# Recognition of a Helical Surface by a Nanobody: A Case Study in Side-Chain Fit

## The starting design and its seat

The target was a DUF3718 domain-containing protein from unclassified Psychrosphaera, and the binder was a nanobody, a single antibody domain that reaches its partner mainly through three loops, CDR1, CDR2 and CDR3.

Target sequence: MKSVLTIVLLATMFAPTYVKANDGLAETICSYIEVDNKSRLRKVLKANNIRIRNIYDSVLCDGQTMLRFAITSEANSVGGFIVSKLPVVALNTPESNGKTLVQWADEFGHSASPVVAIARDRMGE

Starting binder sequence: EVQLVESGGGLVQAGESLRLSCAASGSLARFKYAGWYRQPPGKQREGVAAIGSRGGTSYAESVKGRFAISKANAKNTVYLQMNSLRPEDTAVYYCKVGYGDDDYWGQGTQVTVSS

Structure prediction before any mutation:
Amino acid sequence: MKSVLTIVLLATMFAPTYVKANDGLAETICSYIEVDNKSRLRKVLKANNIRIRNIYDSVLCDGQTMLRFAITSEANSVGGFIVSKLPVVALNTPESNGKTLVQWADEFGHSASPVVAIARDRMGE
Amino acid sequence: EVQLVESGGGLVQAGESLRLSCAASGSLARFKYAGWYRQPPGKQREGVAAIGSRGGTSYAESVKGRFAISKANAKNTVYLQMNSLRPEDTAVYYCKVGYGDDDYWGQGTQVTVSS
């Protein structure tokens, strides 16, 4: 029983947290990413004393990390801002599905995204 | 306000090359990125290539190895070298730059590749 429960818990612990967790702040952040509103995103983060690096792993927008969501939303200003706030090691580390941001972008038809170009600038530091 | 002027489009035969230019009114060194987009006839606008402030690049899979994006900060100009052109590359090509909190678009230049 514990080994079966452990396997199920491990599987759920590695699954990304979906956006519908009724966190109004997370929904607000995702809405500002979707419409590429960097100014309002900065304001809501400042008002709540939040750093992107501290919430990146826990906030999902439509089941995607904030950077993947910025790319699929064509939100280049917000995407570039988020890239600038993450540690370089985070950009080089596989995300929840086992792929780095750039690997995912290449596989899923986003290889031309300016956010990918900006991430490569950062990753070459 | 940033103003962008594209040039270098035209009619060419398949297999030929074109070089697009995008002249910017602001300092290109201050841009977060520059990119090229295209809108084929009857289709949605799609990304072609982008370049970051320090030279990191991204390319659509369909143009990889044939197209090269570059910039000359001293001339405030972004380039798209398009080699081995195919009829499916026919589109209006647009320059786009990210500056501050905003993106700016050029008005586009037509590229037509005949077989």

Every structure and every binding outcome described here was computed; none was measured. Residues are numbered sequentially along each chain, not by an antibody scheme.

In the starting model, CDR2 supplied most of the interface. Binder residues Ser53 to Gly56 made backbone hydrogen bonds to target Asp121, and Arg54 also formed a salt bridge with target Glu125. Farther along, Ser58 and Tyr59 met the target loop at Ser111 to Ser113, while Ala50 packed against target Pro114. From CDR1, Tyr33 lay on target Asn76, Pro114 and Ile118. In CDR3, Asp101 paired with target Lys38. Two like-charged contacts stood out: binder Lys32 near target Lys38, and binder Asp103 near target Asp36.

Each candidate below was compared with the parent, the best design up to that point.

## CDR2 and the neighbouring Tyr33

The first candidate carried two CDR2 substitutions, Gly56Asn and Ser58Leu. It was predicted to bind far more weakly than the parent, which was retained. Gly56 had offered a backbone hydrogen bond to target Asp121, and the Ser58 side chain had bonded to the backbone of target Ala112 and Ser113 while packing on Ala112, Val116 and Ala117. With both changes, the model found no reliable placement for the binder. Leucine cannot replace serine's hydrogen bonds, which may have contributed, but the pair cannot be separated.

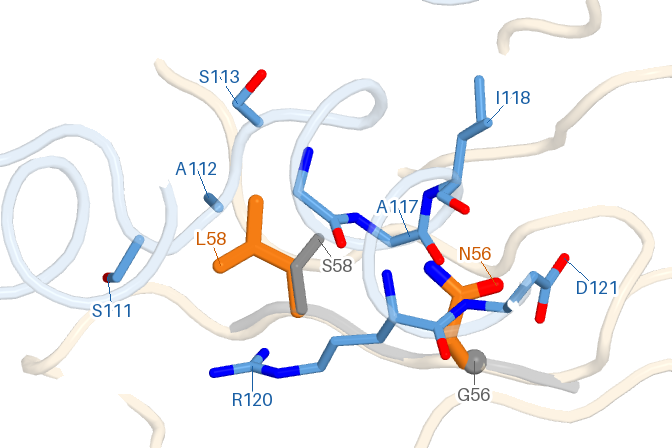
Gly56Asn and Ser58Leu laid onto the parent's pose, with the old side chains in gray, the new ones in orange and target residues including Ala112, Ser113, Val116 and Asp121 in blue. Here and below, any dashes link polar atoms that lie close in one sampled model; the text follows the consensus of the predictions, so the two can differ.

The next candidate joined Tyr33Asn in CDR1 to Gly55Tyr in CDR2. Its predicted binding was much weaker, and the parent stayed in place. Tyr33 had combined a hydrogen bond to target Asn76 with packing on Asn76, Pro114 and Ile118; Gly55 had given a backbone hydrogen bond to target Asp121. No dependable binding pose emerged for the double variant. Asparagine has no aromatic ring to lay on proline and isoleucine, a plausible part of the loss, though Gly55Tyr may have done as much harm.

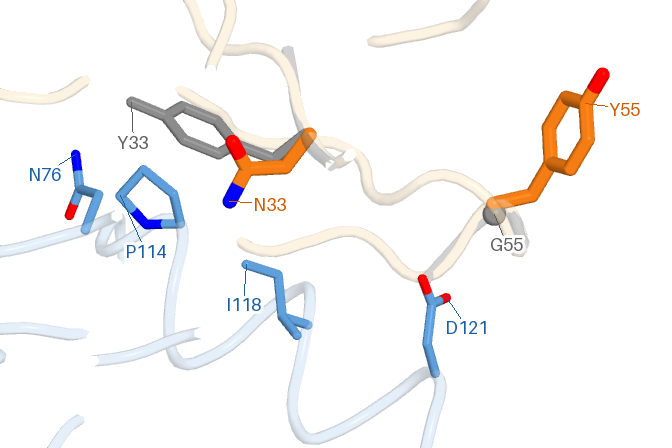
Tyr33Asn and Gly55Tyr laid onto the parent's pose, near target Asn76, Pro114, Ile118 and Asp121.

Ile51Phe and Arg54Tyr, both in CDR2, were then tried together. This candidate was expected to have greatly reduced affinity, so the parent was kept. Ile51 had only grazed target Ala117, whereas Arg54 had packed on target Asp121 and Glu125 and formed its salt bridge with Glu125. The model no longer held the binder in a trustworthy position. Tyrosine lacks arginine's positive charge and could not keep that salt bridge; the larger ring at position 51 is an equally open suspect.

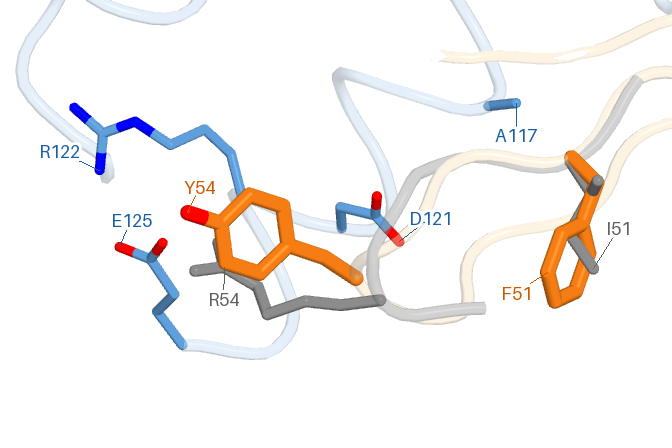
Ile51Phe and Arg54Tyr laid onto the parent's pose, near target Ala117, Asp121 and Glu125.

Another CDR2 pair followed: Gly52Arg with Gly56Asn. Predicted binding was again far weaker, and the parent was unchanged. Gly52 had made only slight contact with target Ala117 and Asp121, and Gly56 had contributed its backbone bond to Asp121. The new interface could not be placed with any certainty. Arginine is much bulkier than glycine, so crowding at position 52 is a reasonable inference, but not one this pair can prove.

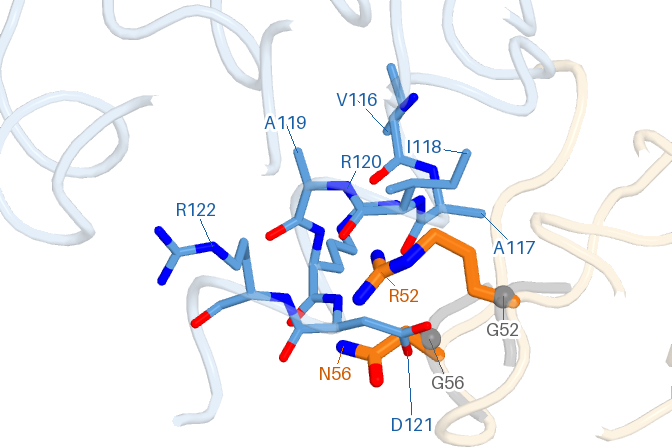
Gly52Arg and Gly56Asn laid onto the parent's pose, near target Ala117, Ile118, Arg120 and Asp121.

Ala50His and Ser53Tyr changed two more CDR2 positions. The candidate was predicted to bind far more weakly than the parent, which was not replaced. Ala50 had packed on target Pro114, and Ser53 had made a backbone hydrogen bond to target Asp121. Neither contact could be traced reliably in the variant. Both new side chains are considerably larger than the old ones, which may have disturbed a close fit, though their effects remain entangled.

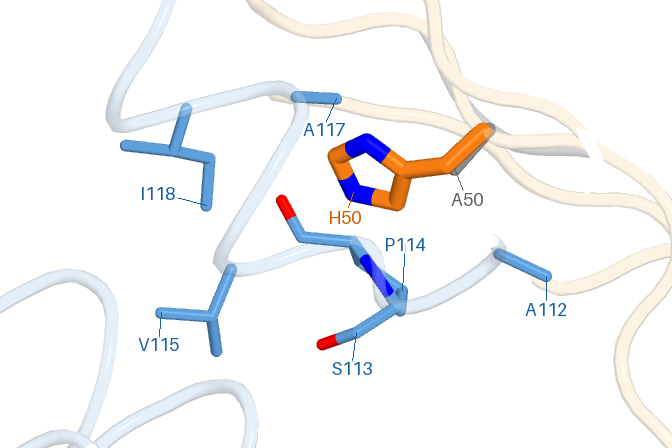
Ala50His laid onto the parent's pose, near target Pro114, Ala117 and Ile118.

## Tyr33, Gly56 and the CDR3 tip

Tyr33Leu was tested by itself. Affinity was expected to fall sharply, and the parent was retained. Tyr33 had bonded to target Asn76 and packed on Asn76, Pro114 and Ile118; with leucine, the model gave no dependable pose. Here a single substitution was responsible. Leucine is hydrophobic but has neither an aromatic ring nor a hydroxyl group, so one or both of those features probably mattered.

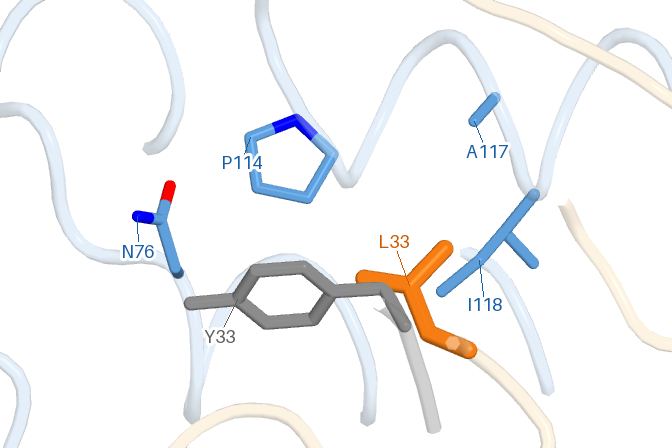
Tyr33Leu in CDR1, near target Asn76, Pro114, Ala117 and Ile118.

Gly56His, also a lone substitution, was predicted to bind much more weakly, leaving the parent in place. On paper the local contacts grew: histidine packed on target Arg120 and Asp121 and added a side-chain hydrogen bond to Asp121, while the backbone bond at position 56 persisted. Only the backbone bond from neighbouring Gly55 to Asp121 disappeared. These contacts do not account for so large a drop.

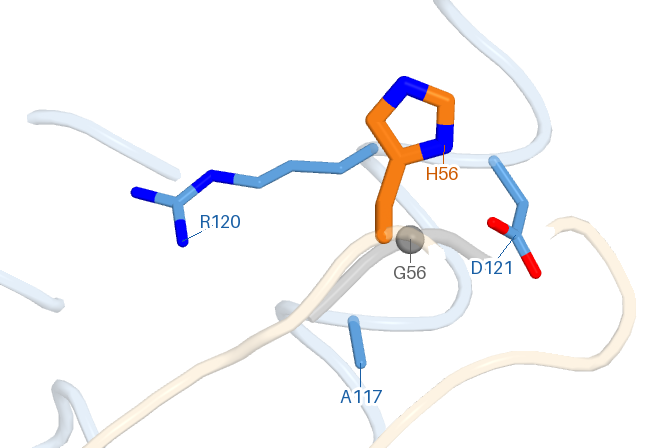
Gly56His in CDR2, near target Ala117, Arg120 and Asp121.

Gly100Leu, in CDR3, left predicted binding about level with the parent, which was kept. Glycine had only just reached target Lys38 and Ser77, and leucine did no more. The neighbouring Asp101 lost its packing on Lys38. A larger hydrophobic side chain that finds no new surface would be expected to add little.

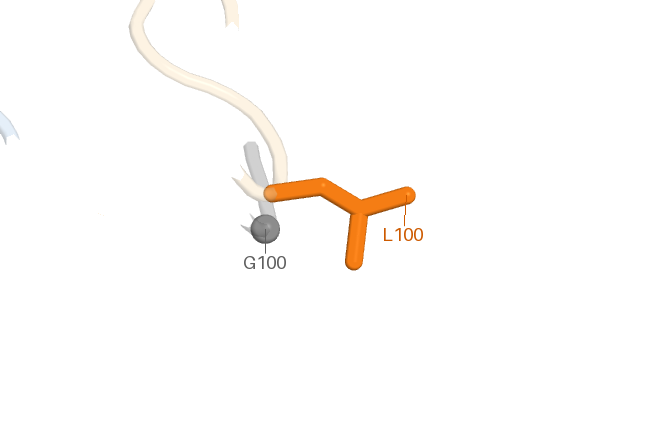
Gly100Leu in CDR3, with no target residue close enough to be drawn.

## The CDR2 turn beside Asp121

The next candidate combined Tyr33Arg in CDR1 with Arg54Pro and Ser58Asn in CDR2. Predicted binding was far weaker, and the parent stood. The changes affected the aromatic contact with target Asn76, Pro114 and Ile118, the salt bridge with target Glu125, and the hydrogen bonds to the backbone of target Ala112 and Ser113. None of the three sites kept a reliable contact in the model. Proline cannot supply arginine's charge, one likely loss among several that cannot be ranked.

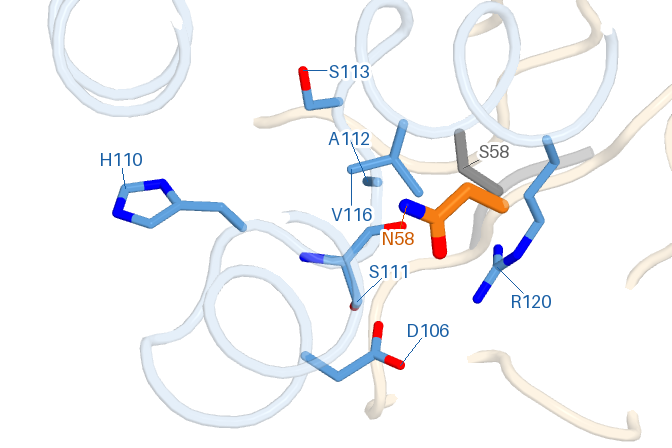
Ser58Asn laid onto the parent's pose, near target Ser111, Ala112, Ser113 and Val116.

Gly52Ala was a single, very small change in CDR2. It was predicted to bind more tightly than the parent and became the new parent. Where glycine had barely met the target, alanine packed on Ala117, Ile118 and Asp121. The salt bridge between binder Arg54 and target Glu125 was lost, yet the prediction still improved. The added methyl group probably filled a small space against the target.

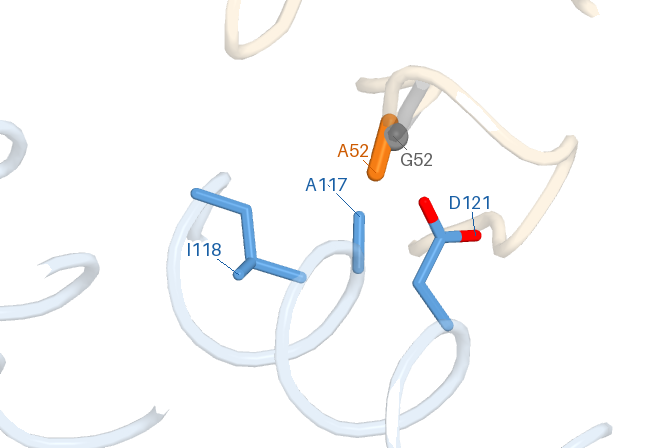
Gly52Ala in CDR2, near target Ala117, Ile118 and Asp121.

Onto that parent came Ser53Lys and Gly56Ser. The pair was expected to enhance affinity, and it was carried forward. Lys53 kept the backbone hydrogen bond to target Asp121 but not the side-chain bond that Ser53 had made. Ser56 packed on target Arg120 and Asp121, and its side chain bonded to Asp121 and to the backbone of Asp121 and Glu125. A small polar side chain suits this setting, and lysine's positive charge may be welcome near acidic Asp121, but the gain belongs to the pair.

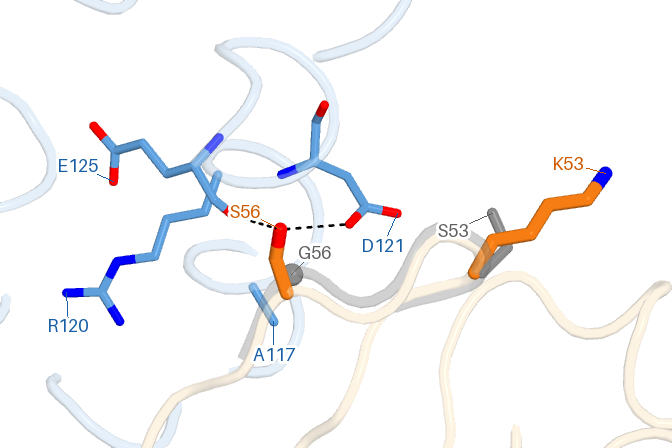
Ser53Lys and Gly56Ser in CDR2, near target Ala117, Arg120, Asp121 and Glu125.

## CDR3 opposite Lys38

Thr57Leu in CDR2 was combined with Asp101Gln and Asp103His in CDR3. The candidate was predicted to bind far more weakly, so the parent was unchanged. Leu57 retained its backbone hydrogen bond to target Arg120. Gln101 still packed on target Lys38 but lost the salt bridge and the backbone bond to Ser77. His103 replaced a like-charged approach to target Asp36 with packing on Asn76 and Ser77 and a hydrogen bond to the backbone of Ser77. Uncharged glutamine cannot pair ionically with lysine, a plausible cost, although the three changes were not separated.

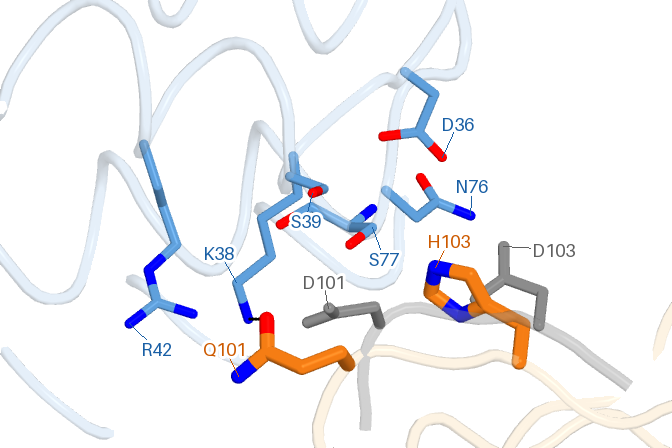
Asp101Gln and Asp103His in CDR3, near target Asp36, Lys38, Asn76 and Ser77.

## CDR1 and the far edge of CDR2

Tyr33Phe removed only a hydroxyl group. Predicted binding was essentially unchanged, and the parent was kept. Phenylalanine lost the hydrogen bond to target Asn76 but still packed on Asn76, Pro114 and Ile118. Binder Asp103 gained a bond to Asn76, while Ser56 lost one to the backbone of Glu125. Beside the failure of leucine, this suggests that the aromatic ring matters more than the hydroxyl.

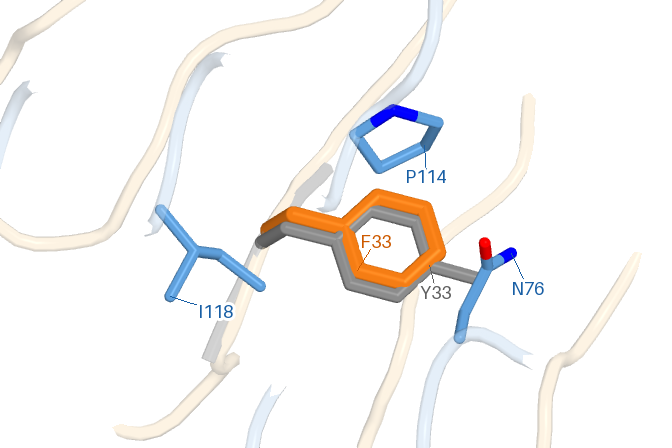
Tyr33Phe in CDR1, near target Asn76, Pro114 and Ile118.

Ser58Gly and Asp103Gly were introduced together, in CDR2 and CDR3. The outcome was predicted to be on a par with the parent, which was retained. Gly58 merely brushed target Ser111 and Ala112, and Gly103 had no steady contact. Backbone bonds from Thr57 and Glu61 were lost, while Arg54 regained its salt bridge with target Glu125. Gains and losses may have offset one another; the contacts do not settle it.

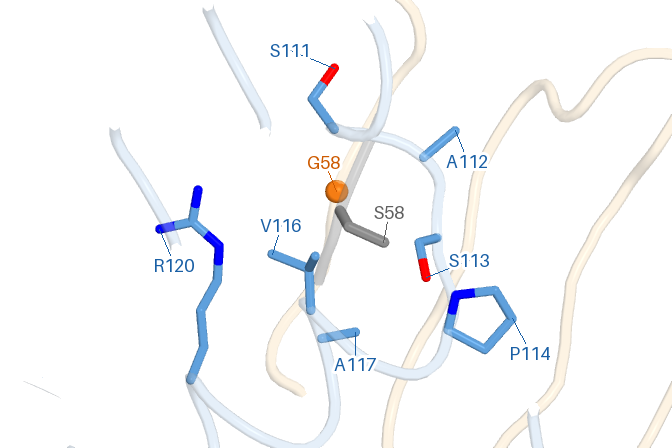
Ser58Gly in CDR2, near target Ser111, Ala112, Val116 and Ala117.

Lys32Ile and Tyr33Trp in CDR1 were joined by Ser58Ala in CDR2. This candidate was predicted to bind more tightly, and it became the parent. Lys32 had sat near like-charged target Lys38; Ile32 instead packed on target Ile118. Trp33 kept the packing on Asn76, Pro114 and Ile118 without the hydrogen bond. Ala58 lost its bonds to the target backbone but still packed on Ala112, Val116 and Ala117. Relief of charge repulsion and greater hydrophobic contact would fit the improvement, which the three substitutions share.

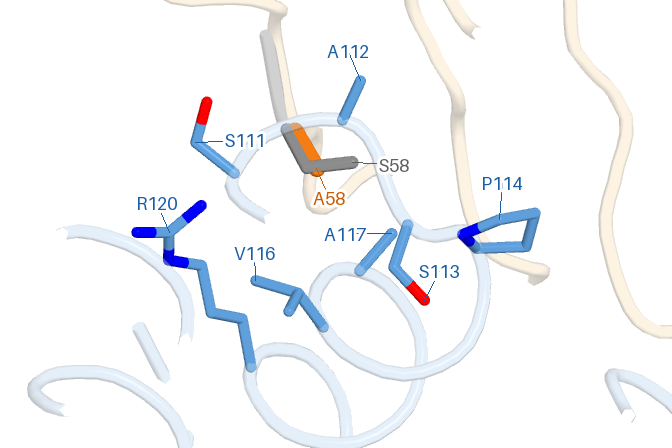
Ser58Ala in CDR2, near target Ala112, Ser113, Val116 and Ala117.

The last candidate paired Ile51Pro with Tyr59Arg in CDR2. Its predicted binding was much weaker, and the parent was not displaced. Ile51 had touched target Ala117 only lightly, while Tyr59 had made backbone hydrogen bonds with target Ser111. No credible pose survived. Proline restricts the backbone and may have disturbed the loop, but arginine at position 59 could also be to blame.

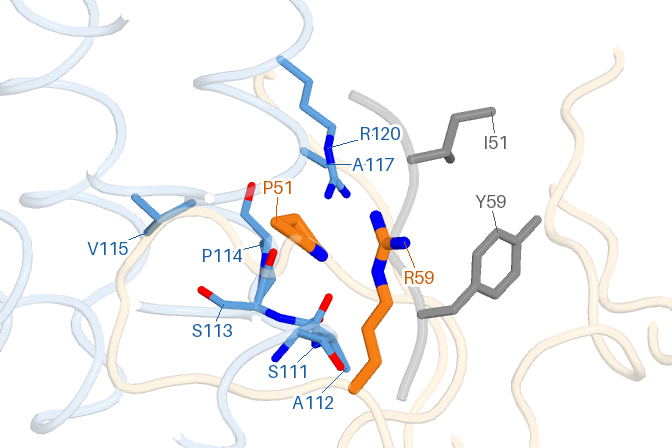
Ile51Pro and Tyr59Arg laid onto the parent's pose, near target Ser111, Ala112, Pro114 and Ala117.

The best design was therefore the one that had gained Lys32Ile, Tyr33Trp and Ser58Ala on top of Gly52Ala, Ser53Lys and Gly56Ser. It was predicted to bind far more tightly than the starting design.

Final binder sequence: EVQLVESGGGLVQAGESLRLSCAASGSLARFIWAGWYRQPPGKQREGVAAIAKRGSTAYAESVKGRFAISKANAKNTVYLQMNSLRPEDTAVYYCKVGYGDDDYWGQGTQVTVSS

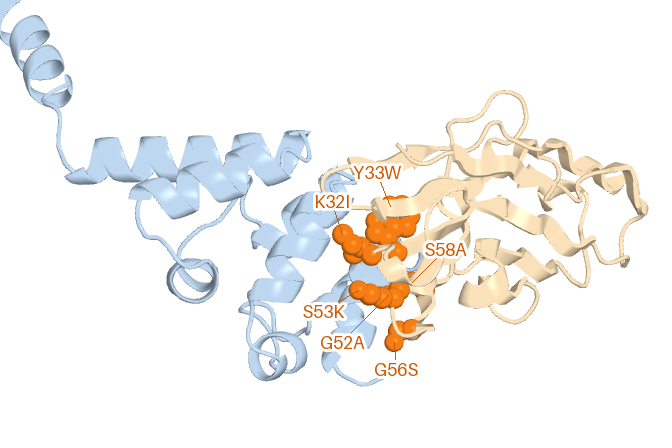
The whole final complex, with the target in pale blue, the binder in pale orange and the side chains that differ from the start as orange spheres.

## What this target wants from a binder

The predictions favor an aromatic side chain at binder position 33, set against target Asn76, Pro114 and Ile118. Phenylalanine matched tyrosine and tryptophan belonged to an improved trio, whereas leucine alone failed. Next to it, isoleucine at position 32 appears to suit target Ile118 better than a lysine facing Lys38, though it was tested only in that trio.

Along CDR2, small side chains are favored where the loop runs close to the target. Alanine at position 52 has the clearest support, having helped by itself. Serine at position 56 came with a gain, while histidine there failed alone and asparagine failed in both pairs that contained it. At position 58, alanine accompanied an improvement and glycine a neutral result; leucine and asparagine appeared only in failures. The hydrogen bonds of Ser58 therefore seem dispensable. Backbone hydrogen bonds to target Asp121, Arg120 and Ser111 run through the final interface and are worth preserving. Changes at positions 50, 51, 54, 55 and 59 appeared only in failed combinations, so caution is sensible there, without a firm verdict on any one residue.

In CDR3, an acidic residue at position 101 is the sensible choice, since it pairs with target Lys38 and, in the final model, Arg42 as well. The evidence against glutamine is suggestive rather than isolated. Above all, the predictions advise against placing bulk in the tight CDR2 turn, giving up the aromatic ring at position 33, or setting positive charge beside target Lys38.